The target is an ATP-binding cassette domain-containing protein from Coprobacillaceae, possibly just one domain of it. The site spans helices, strands and adjoining loops, and the binder is a nanobody, numbered sequentially along its chain. All structures and binding effects here were computed, not measured, and may be mistaken.

Target: MSLKVSHLYKSYDKPIIQDFSYTFEDNHIYAITGPSGCGKTTLLYLLGFLEKKDQGSILIDDKEPKSIQKLYKHTIGFLFQNYALIENETIEQNLKMILKKDQYSLIPEVLKQVGIEAPITQKIYKLSGGQQQRIALARLLLHDTKIILCDEPTGNLDKENRDIVFDILYKLSRKGKIVIMVTHDLELASRCDEEIKL

Starting nanobody: QVQLQESGGGLVQPGGSLRLSCAASGSFKRIFRMGWYRQAPGKQREQVATITRSGSESYADSVKGRFTISRDNAKNTVYLQMNSLKPEDTAVYYCNAALFRGVYEPEISWGQGTQVTVSS

Here is the predicted structure of the unmutated complex.
């Protein structure tokens, strides 16, 4: 699996991304770094089709995606800095929404993988930020996409939780996935396979 | 679909204050994050502050201690209180919302922007 970007441009009032080309390969974790306002998040959102490019191409296995709905269902998963969980719902409710009934038995194992011991009936807003991000990771694991796009996935975490989240993402990349992380954490960037400085 | 309408921009002297507002219409409970971004002349758009539905806040280092993001659930509105304004804060300020349309379908919505000018 590859994500190939050719001559990508994006402007709002002024240019943000100018002639960006890069090929992202499976079995890799990438860091996108740079100063505040350099277009890191804009680039990530373009790669995930959350923002519309002005020019250039973004190809997945040499094909332009035809259905955004199928893309997000099967190919691209997201991990956001603010967890993207339904805060007034339980752990169980957040995980079951992406599963069929015959998959509900996967929940205990995935929660063990991400180190969550809280009851599955506990509401998200009662959890620490580290616990919330691990549950967002559990949902991502259950979603099981080939491309994983992370928007500051450790930005709200202490060092211990940061290292746990990164280790899980690193292991995912080694299972044939493309993992792309926007971060200002240069220590984590140095642990990625490649760093893309904007 | 969520639509965002900004207000509260204007001209202010250095050291002054402004309060920006962003009114959201549509399905507000599907929004997991709202925030403010800004784009100064000759610069890229940058994140300023974000807030979750539960009230968790995040700030750019350049505005910590001077800017405060908040929300009013009754009005479906988020605010940016900007104190101790500097000429470097001059920019168009954009409201942003991140939401899920379906189970796995994230969506990003932007407002049209409001101008903030800090000059003597």
């Amino acid at each position: 699996m590859s994500l190939k970007v050719s001559h990508l441009y994006k402007s709002y009032d002024k240019p943000i991304i100018q002639d960006f080309s890069y090929t992202f390969e499976d079995n890799h974790i990438y860091a996108i770094t740079g100063p505040s306002g350099c277009g890191k998040t804009t680039l990530l959102y373009l790669l995930g089709f959350l923002e519309k490019k002005d020019q250039g191409s973004i190809l997945i296995d040499d094909k332009e995606p035809k259905s955004i709905q199928k893309l997000y269902k099967h190919t691209i998963g997201f991990l956001f800095q603010n967890y993207a969980l339904i805060e007034n719902e339980t752990i169980e409710q957040n995980l079951k929404m992406i599963l069929k009934k015959d998959q509900y038995s996967l929940i205990p194992e995935v929660l063990k993988q991400v180190g969550i011991e809280a009851p599955i009936t506990q509401k998200i807003y009662k959890l620490s930020g580290g616990q919330q991000q691990r549950i967002a990771l559990a949902r991502l694991l259950l979603h099981d996409t080939k491309i994983i796009l992370c928007d500051e996935p450790t930005g709200n975490l202490d060092k211990e939780n940061r290292d746990i989240v990164f280790d899980i993402l690193y292991k995912l990349s080694r299972k044939g996935k493309i993992v792309i992380m926007v971060t200002h954490d240069l220590e984590l960037a140095s642990r990625c396979d490649e760093e893309i400085k904007l | 679909q969520v639509q965002l309408q900004e207000s509260g921009g204007g001209l202010v002297q250095p050291g002054g204050s402004l309060r920006l507002s962003c009114a959201a219409s549509g399905s507000f409970k599907r929004i997991f994050r709202m925030g403010w971004y800004r784009q100064a002349p000759g610069k890229q758009r940058e994140q300023v502050a974000t807030i979750t539905r539960s009230g968790s806040e995040s700030y750019a280092d350049s505005v910590k201690g001077r800017f405060t993001i908040s929300r009013d659930n009754a009005k479906n509105t988020v605010y940016l209180q900007m104190n101790s304004l500097k000429p470097e804060d001059t920019a168009v300020y954009y409201c942003n919302a991140a939401l899920f349309r379906g189970v796995y379908e994230p969506e990003i919505s932007w407002g049209q922007g409001t101008q903030v000018t800090v000059s003597s």

Each trial mutated the nanobody that was best so far, called the parent. The first changed CDR3 arginine 101, which had no lasting target contact, to tyrosine. Predicted binding decreased relative to the parent, which was kept. The variant had no reliable binding mode, and the contacts don't explain why.

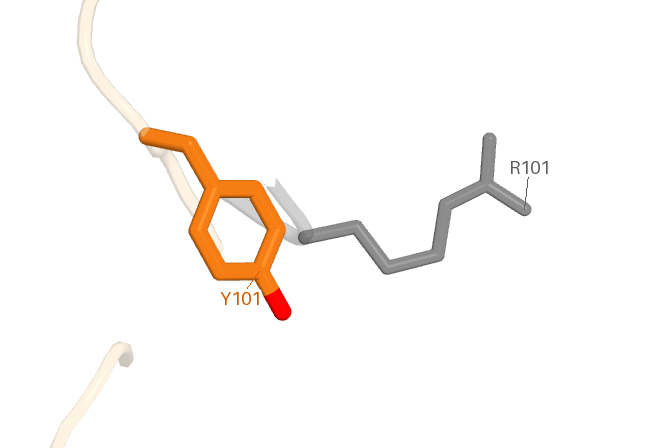
Arginine 101 to tyrosine, with no target residue near enough to draw; close-ups show old side chains gray, new ones orange and target residues blue. These views use one predicted model apiece and draw its polar contacts as dashes; the text goes by what most predictions agree on, which may be fewer bonds.

Next, in CDR3, valine 103 went to serine and tyrosine 104 to glycine. The valine had rested on target Met97 and Ile98, the tyrosine on Tyr72, Lys73, Ile98 and His143. Binding was likely to be better, and this became the parent. Ser103 only grazed Met97, and Gly104 Met97 and Ile98. Elsewhere, binder Arg30 gained a salt bridge to target Glu89, and binder Phe32 and Phe100 reached Ile86. The loops may have settled differently, but neither mutation can be credited alone.

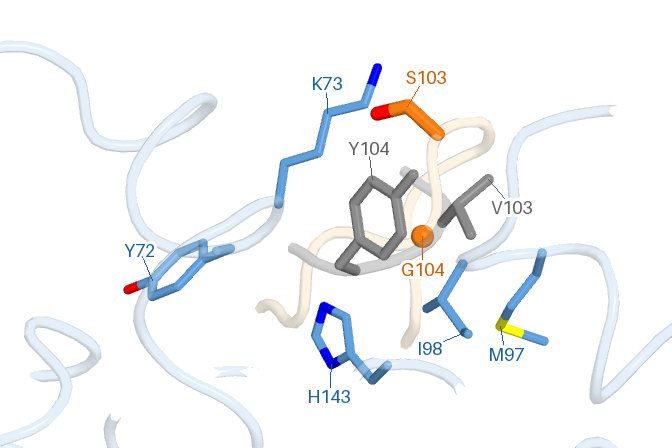
Valine 103 to serine and tyrosine 104 to glycine, with target Tyr72, Lys73, Met97, Ile98 and His143.

Serine 54 to proline in CDR2 was paired with proline 106 to glycine in CDR3. The serine had hydrogen-bonded to target Glu87 through backbone and side chain, while the proline lay against Leu50, Tyr72, Phe78 and Phe80. Modelled binding declined sharply, so both were dropped. No convincing complex emerged. Proline cannot donate serine's hydrogen bonds and glycine leaves a hydrophobic patch uncovered, so either could be responsible.

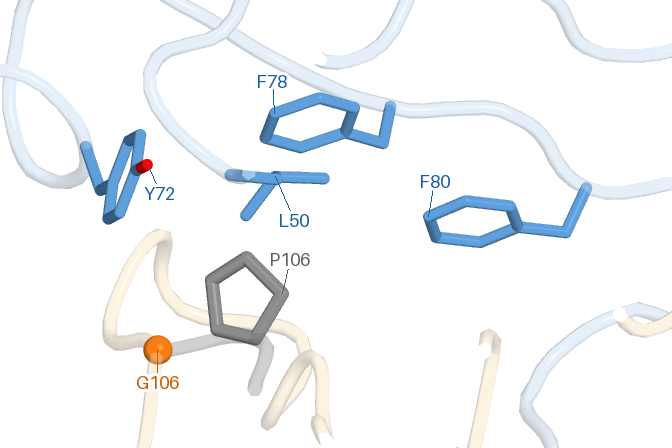
Proline 106 to glycine, with target Leu50, Tyr72, Phe78 and Phe80.

Then came phenylalanine 32 to lysine in CDR1 and isoleucine 108 to valine in CDR3. The ring had contacted target Phe80, Ala84 and Ile86, and the isoleucine Tyr45 and Leu50. Binding was expected to fall far below that of the parent, which stayed. The placement was uncertain, plausibly because a charge faced nonpolar residues or because valine reached less far.

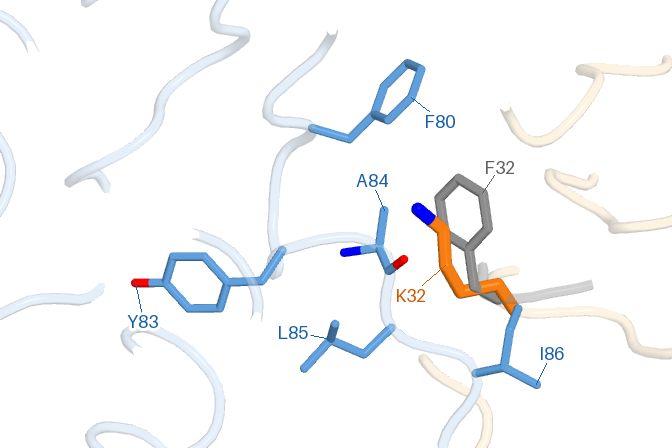
Phenylalanine 32 to lysine, overlaid on the parent's pose near target Phe80, Ala84 and Ile86.

The following trial combined arginine 53 to asparagine in CDR2 with proline 106 to glutamate. The arginine had made a backbone hydrogen bond to target Glu87 and touched Asn88, and the proline occupied its hydrophobic patch. Binding was likely to be much poorer, and the pair was discarded. With no dependable pose, I can only suspect the cost of burying a carboxylate among aromatic rings.

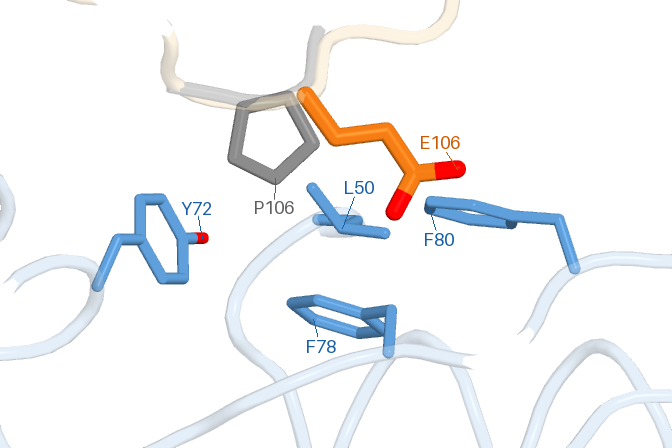
Proline 106 to glutamate, overlaid on the parent's pose near target Leu50, Tyr72, Phe78 and Phe80.

Isoleucine 108, lying against target Tyr45 and Leu50, was then mutated to leucine. Predicted binding held steady, so the parent was unchanged. Leucine kept those neighbours and added Glu51, while binder Glu105 gained a hydrogen bond to Gln69. An equally large hydrophobic side chain apparently did the same job.

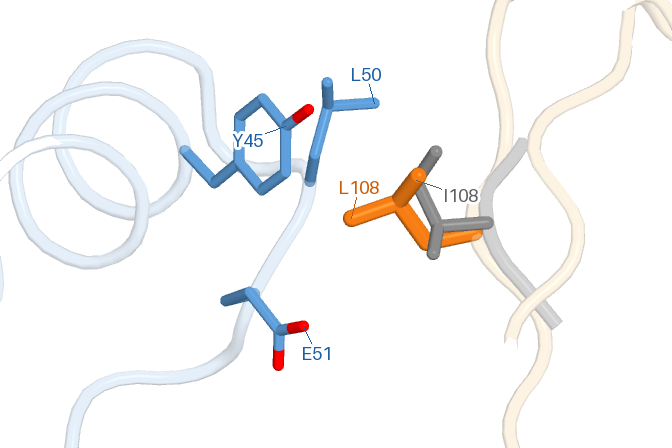
Isoleucine 108 to leucine, with target Tyr45, Leu50 and Glu51.

Three CDR3 mutations came together: serine 103 to threonine, glutamate 105 to isoleucine and isoleucine 108 to alanine. The old residues had, respectively, brushed target Met97, leaned on Gln69 and Tyr72, and covered Tyr45 and Leu50. Binding was expected to decrease greatly, and none was kept. The variant could not be placed confidently. Lost hydrophobic bulk at 108 is one possible cause.

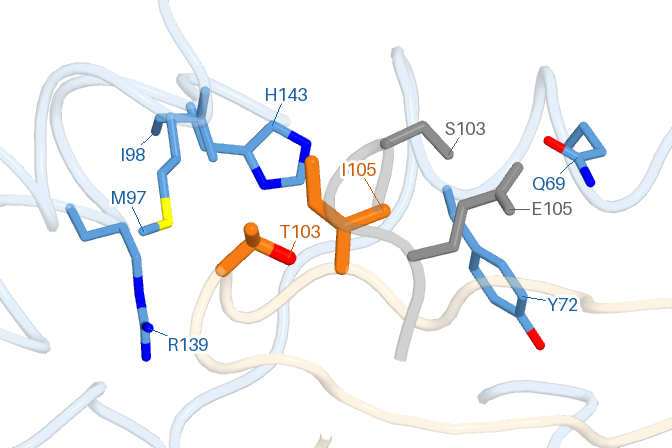
Serine 103 to threonine and glutamate 105 to isoleucine, with target Gln69, Tyr72, Met97 and Ile98.

Alanine 98 in CDR3, which had no persistent target contact, went to methionine. Binding was likely to be better, making this the parent. The methionine reached target Tyr45 and Phe80, and binder Ser103 now touched Gln69. The long, flexible side chain probably filled space beside the rings that alanine left empty.

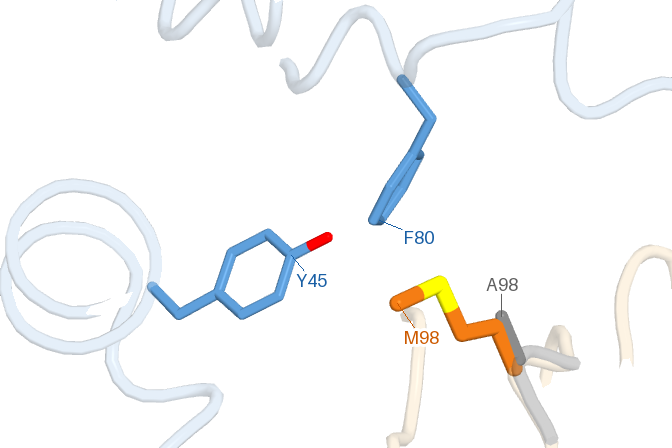
Alanine 98 to methionine, with target Tyr45 and Phe80.

Arginine 53 to serine, glycine 104 to tyrosine and isoleucine 108 to leucine followed together. The arginine had contacted target Glu87 and Asn88, the glycine had skimmed Met97 and Ile98, and the isoleucine sat on Tyr45 and Leu50. Modelled binding improved, and all three were carried forward. Ser53 hardly met Glu87, Leu108 lay on Tyr45 and Glu51, and the restored Tyr104 fitted against Ile98, Arg139 and His143. Since leucine alone had been neutral, the ring's packing is a reasonable but untested explanation.

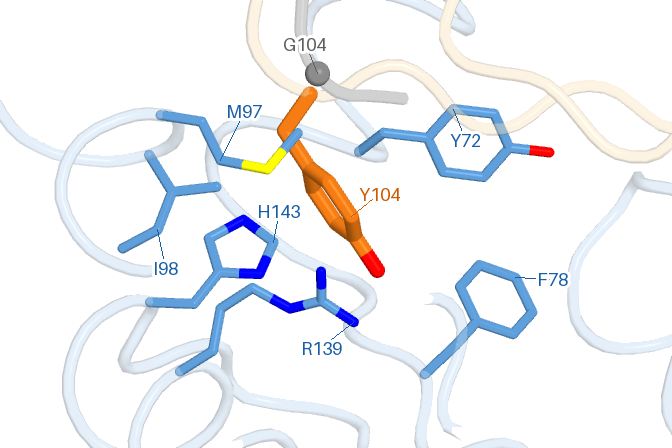
Glycine 104 to tyrosine, with target Ile98, Arg139, His143 and their neighbours.

Glutamate 107 in CDR3, only just touching target Leu50, was changed to threonine. Binding was expected to stay level with the parent, which was retained. Threonine was just as marginal, suggesting this side chain contributed little.

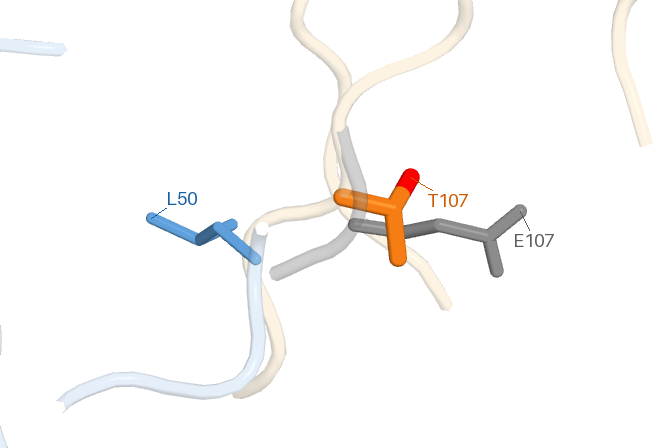
Glutamate 107 to threonine, with target Leu50.

In CDR1, arginine 30 to phenylalanine accompanied arginine 33 to glutamine. In this parent they had rested on target Ile86 and Asn82, respectively. Binding was likely to be better, and the variant became the parent. Phe30 stayed on Ile86, Gln33 hydrogen-bonded to Asn82, and binder Ser103 bonded to the backbone of Met97, though binder Met98 lost Tyr45. A ring suits an aliphatic neighbour and an amide suits another amide, so either mutation may have helped.

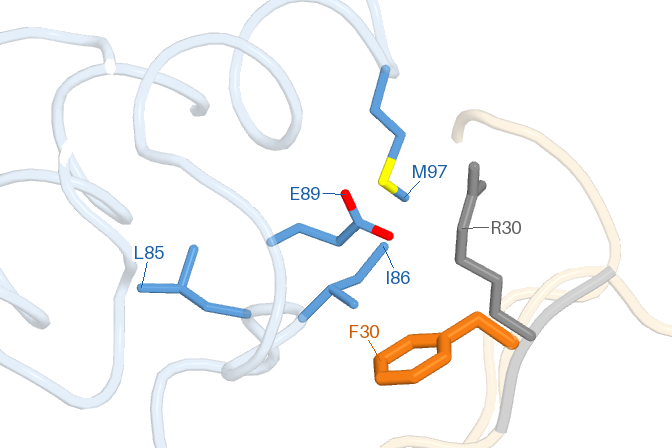
Arginine 30 to phenylalanine, with target Leu85, Ile86, Glu89 and Met97.

Phenylalanine 32 to leucine was tried with serine 103 to isoleucine. The ring had covered target Phe80, Asn82 and Ala84, and the serine had its hydrogen bond to Met97. Predicted binding declined steeply, leaving the parent in place. Leu32 kept only Phe80, while Ile103 traded the bond for packing on Met97, Ile98 and Arg139. Framework Gln39 and Gln44 also lost target Tyr12 and Lys14, so the smaller residue at 32 or the bulkier one at 103 may have shifted the nanobody.

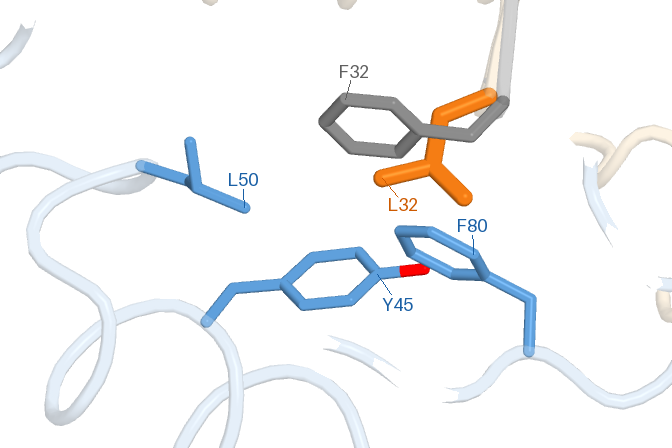
Phenylalanine 32 to leucine, with the parent overlaid on the new pose near target Tyr45, Leu50 and Phe80.

Tyrosine 104 to valine came with leucine 108 to aspartate. The tyrosine had nestled among target Tyr72, Lys73, Ile98 and His143, hydrogen-bonding to the Ile98 backbone, and the leucine lay on Tyr45 and Glu51. Binding was expected to drop far below the parent's, and both were rejected. No trustworthy pose remained. Because an earlier parent managed with glycine at 104, I would sooner suspect the aspartate, a negative charge near Glu51.

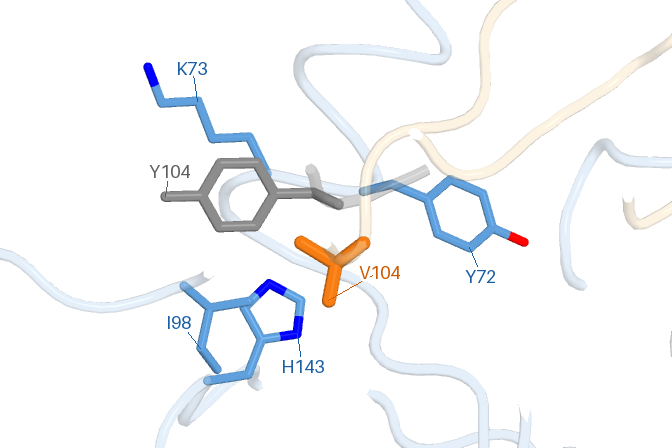
Tyrosine 104 to valine, with target Tyr72, Lys73, Ile98 and His143.

Leucine 108, against target Tyr45 and Glu51, then went to asparagine on its own. Binding was likely to be much poorer, so leucine stayed. The complex was again poorly defined. Asparagine is close to leucine in shape, which points to polarity as the problem.

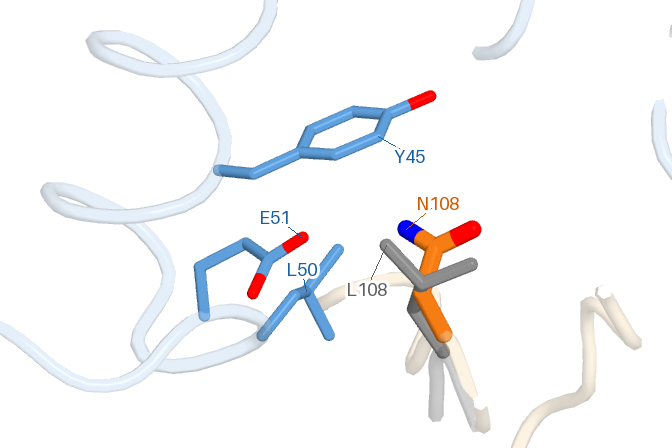
Leucine 108 to asparagine, overlaid on the parent's pose near target Tyr45, Leu50 and Glu51.

The same leucine, with the same neighbours, was also mutated to threonine. Modelled binding declined heavily, and the parent stood. The nanobody sat differently, with Thr108 making no sustained contact. Threonine was presumably too short and polar to cover target Tyr45.

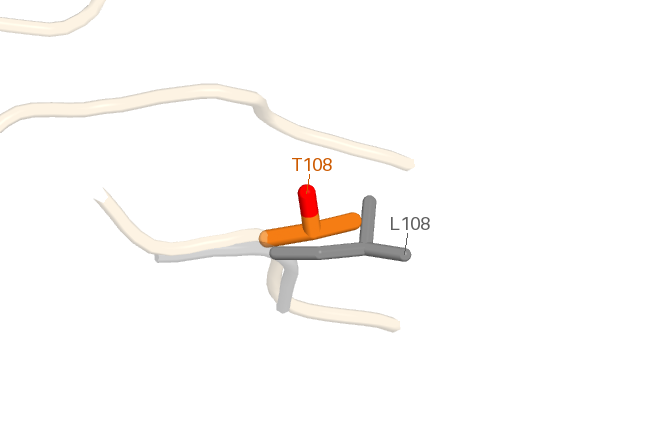
Leucine 108 to threonine, with the parent overlaid on the new pose and no target residue near enough to draw.

The best design overall was the parent produced by the two CDR1 arginine mutations. It differed from the start at Phe30, Gln33, Ser53, Met98, Ser103 and Leu108, and was predicted to bind far better, with a confident interface.

Final nanobody: QVQLQESGGGLVQPGGSLRLSCAASGSFKFIFQMGWYRQAPGKQREQVATITSSGSESYADSVKGRFTISRDNAKNTVYLQMNSLKPEDTAVYYCNAMLFRGSYEPELSWGQGTQVTVSS

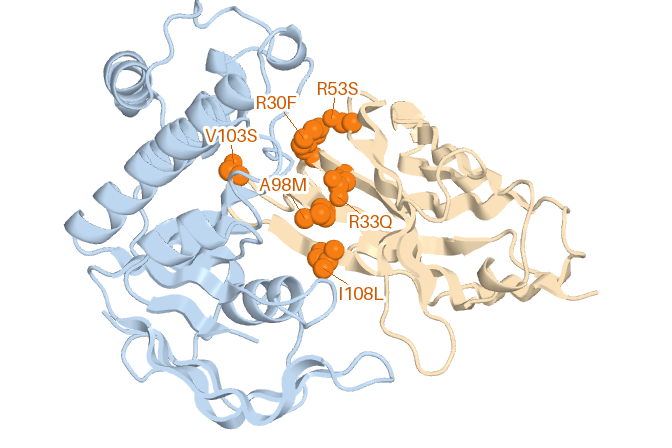
The final complex, with the target pale blue, the binder pale orange and side chains differing from the start as orange spheres.

For this target, the predictions favor hydrophobic cover over Tyr45, Leu50 and Phe80. The clearest evidence is for methionine at binder position 98 and leucine or isoleucine at 108. Combined mutations give weaker support to binder Phe32 and Pro106 around target Phe80, Phe30 on Ile86, and Tyr104 by Ile98 and His143.

Around that core, the models favor small or neutral hydrogen-bonding residues: binder Gln33 to Asn82, Thr52 and Ser54 to Glu87, and Ser103 to the Met97 backbone. They argue against polar residues at 108, tyrosine at 101 and, less certainly, charges or smaller side chains at 32 and 106.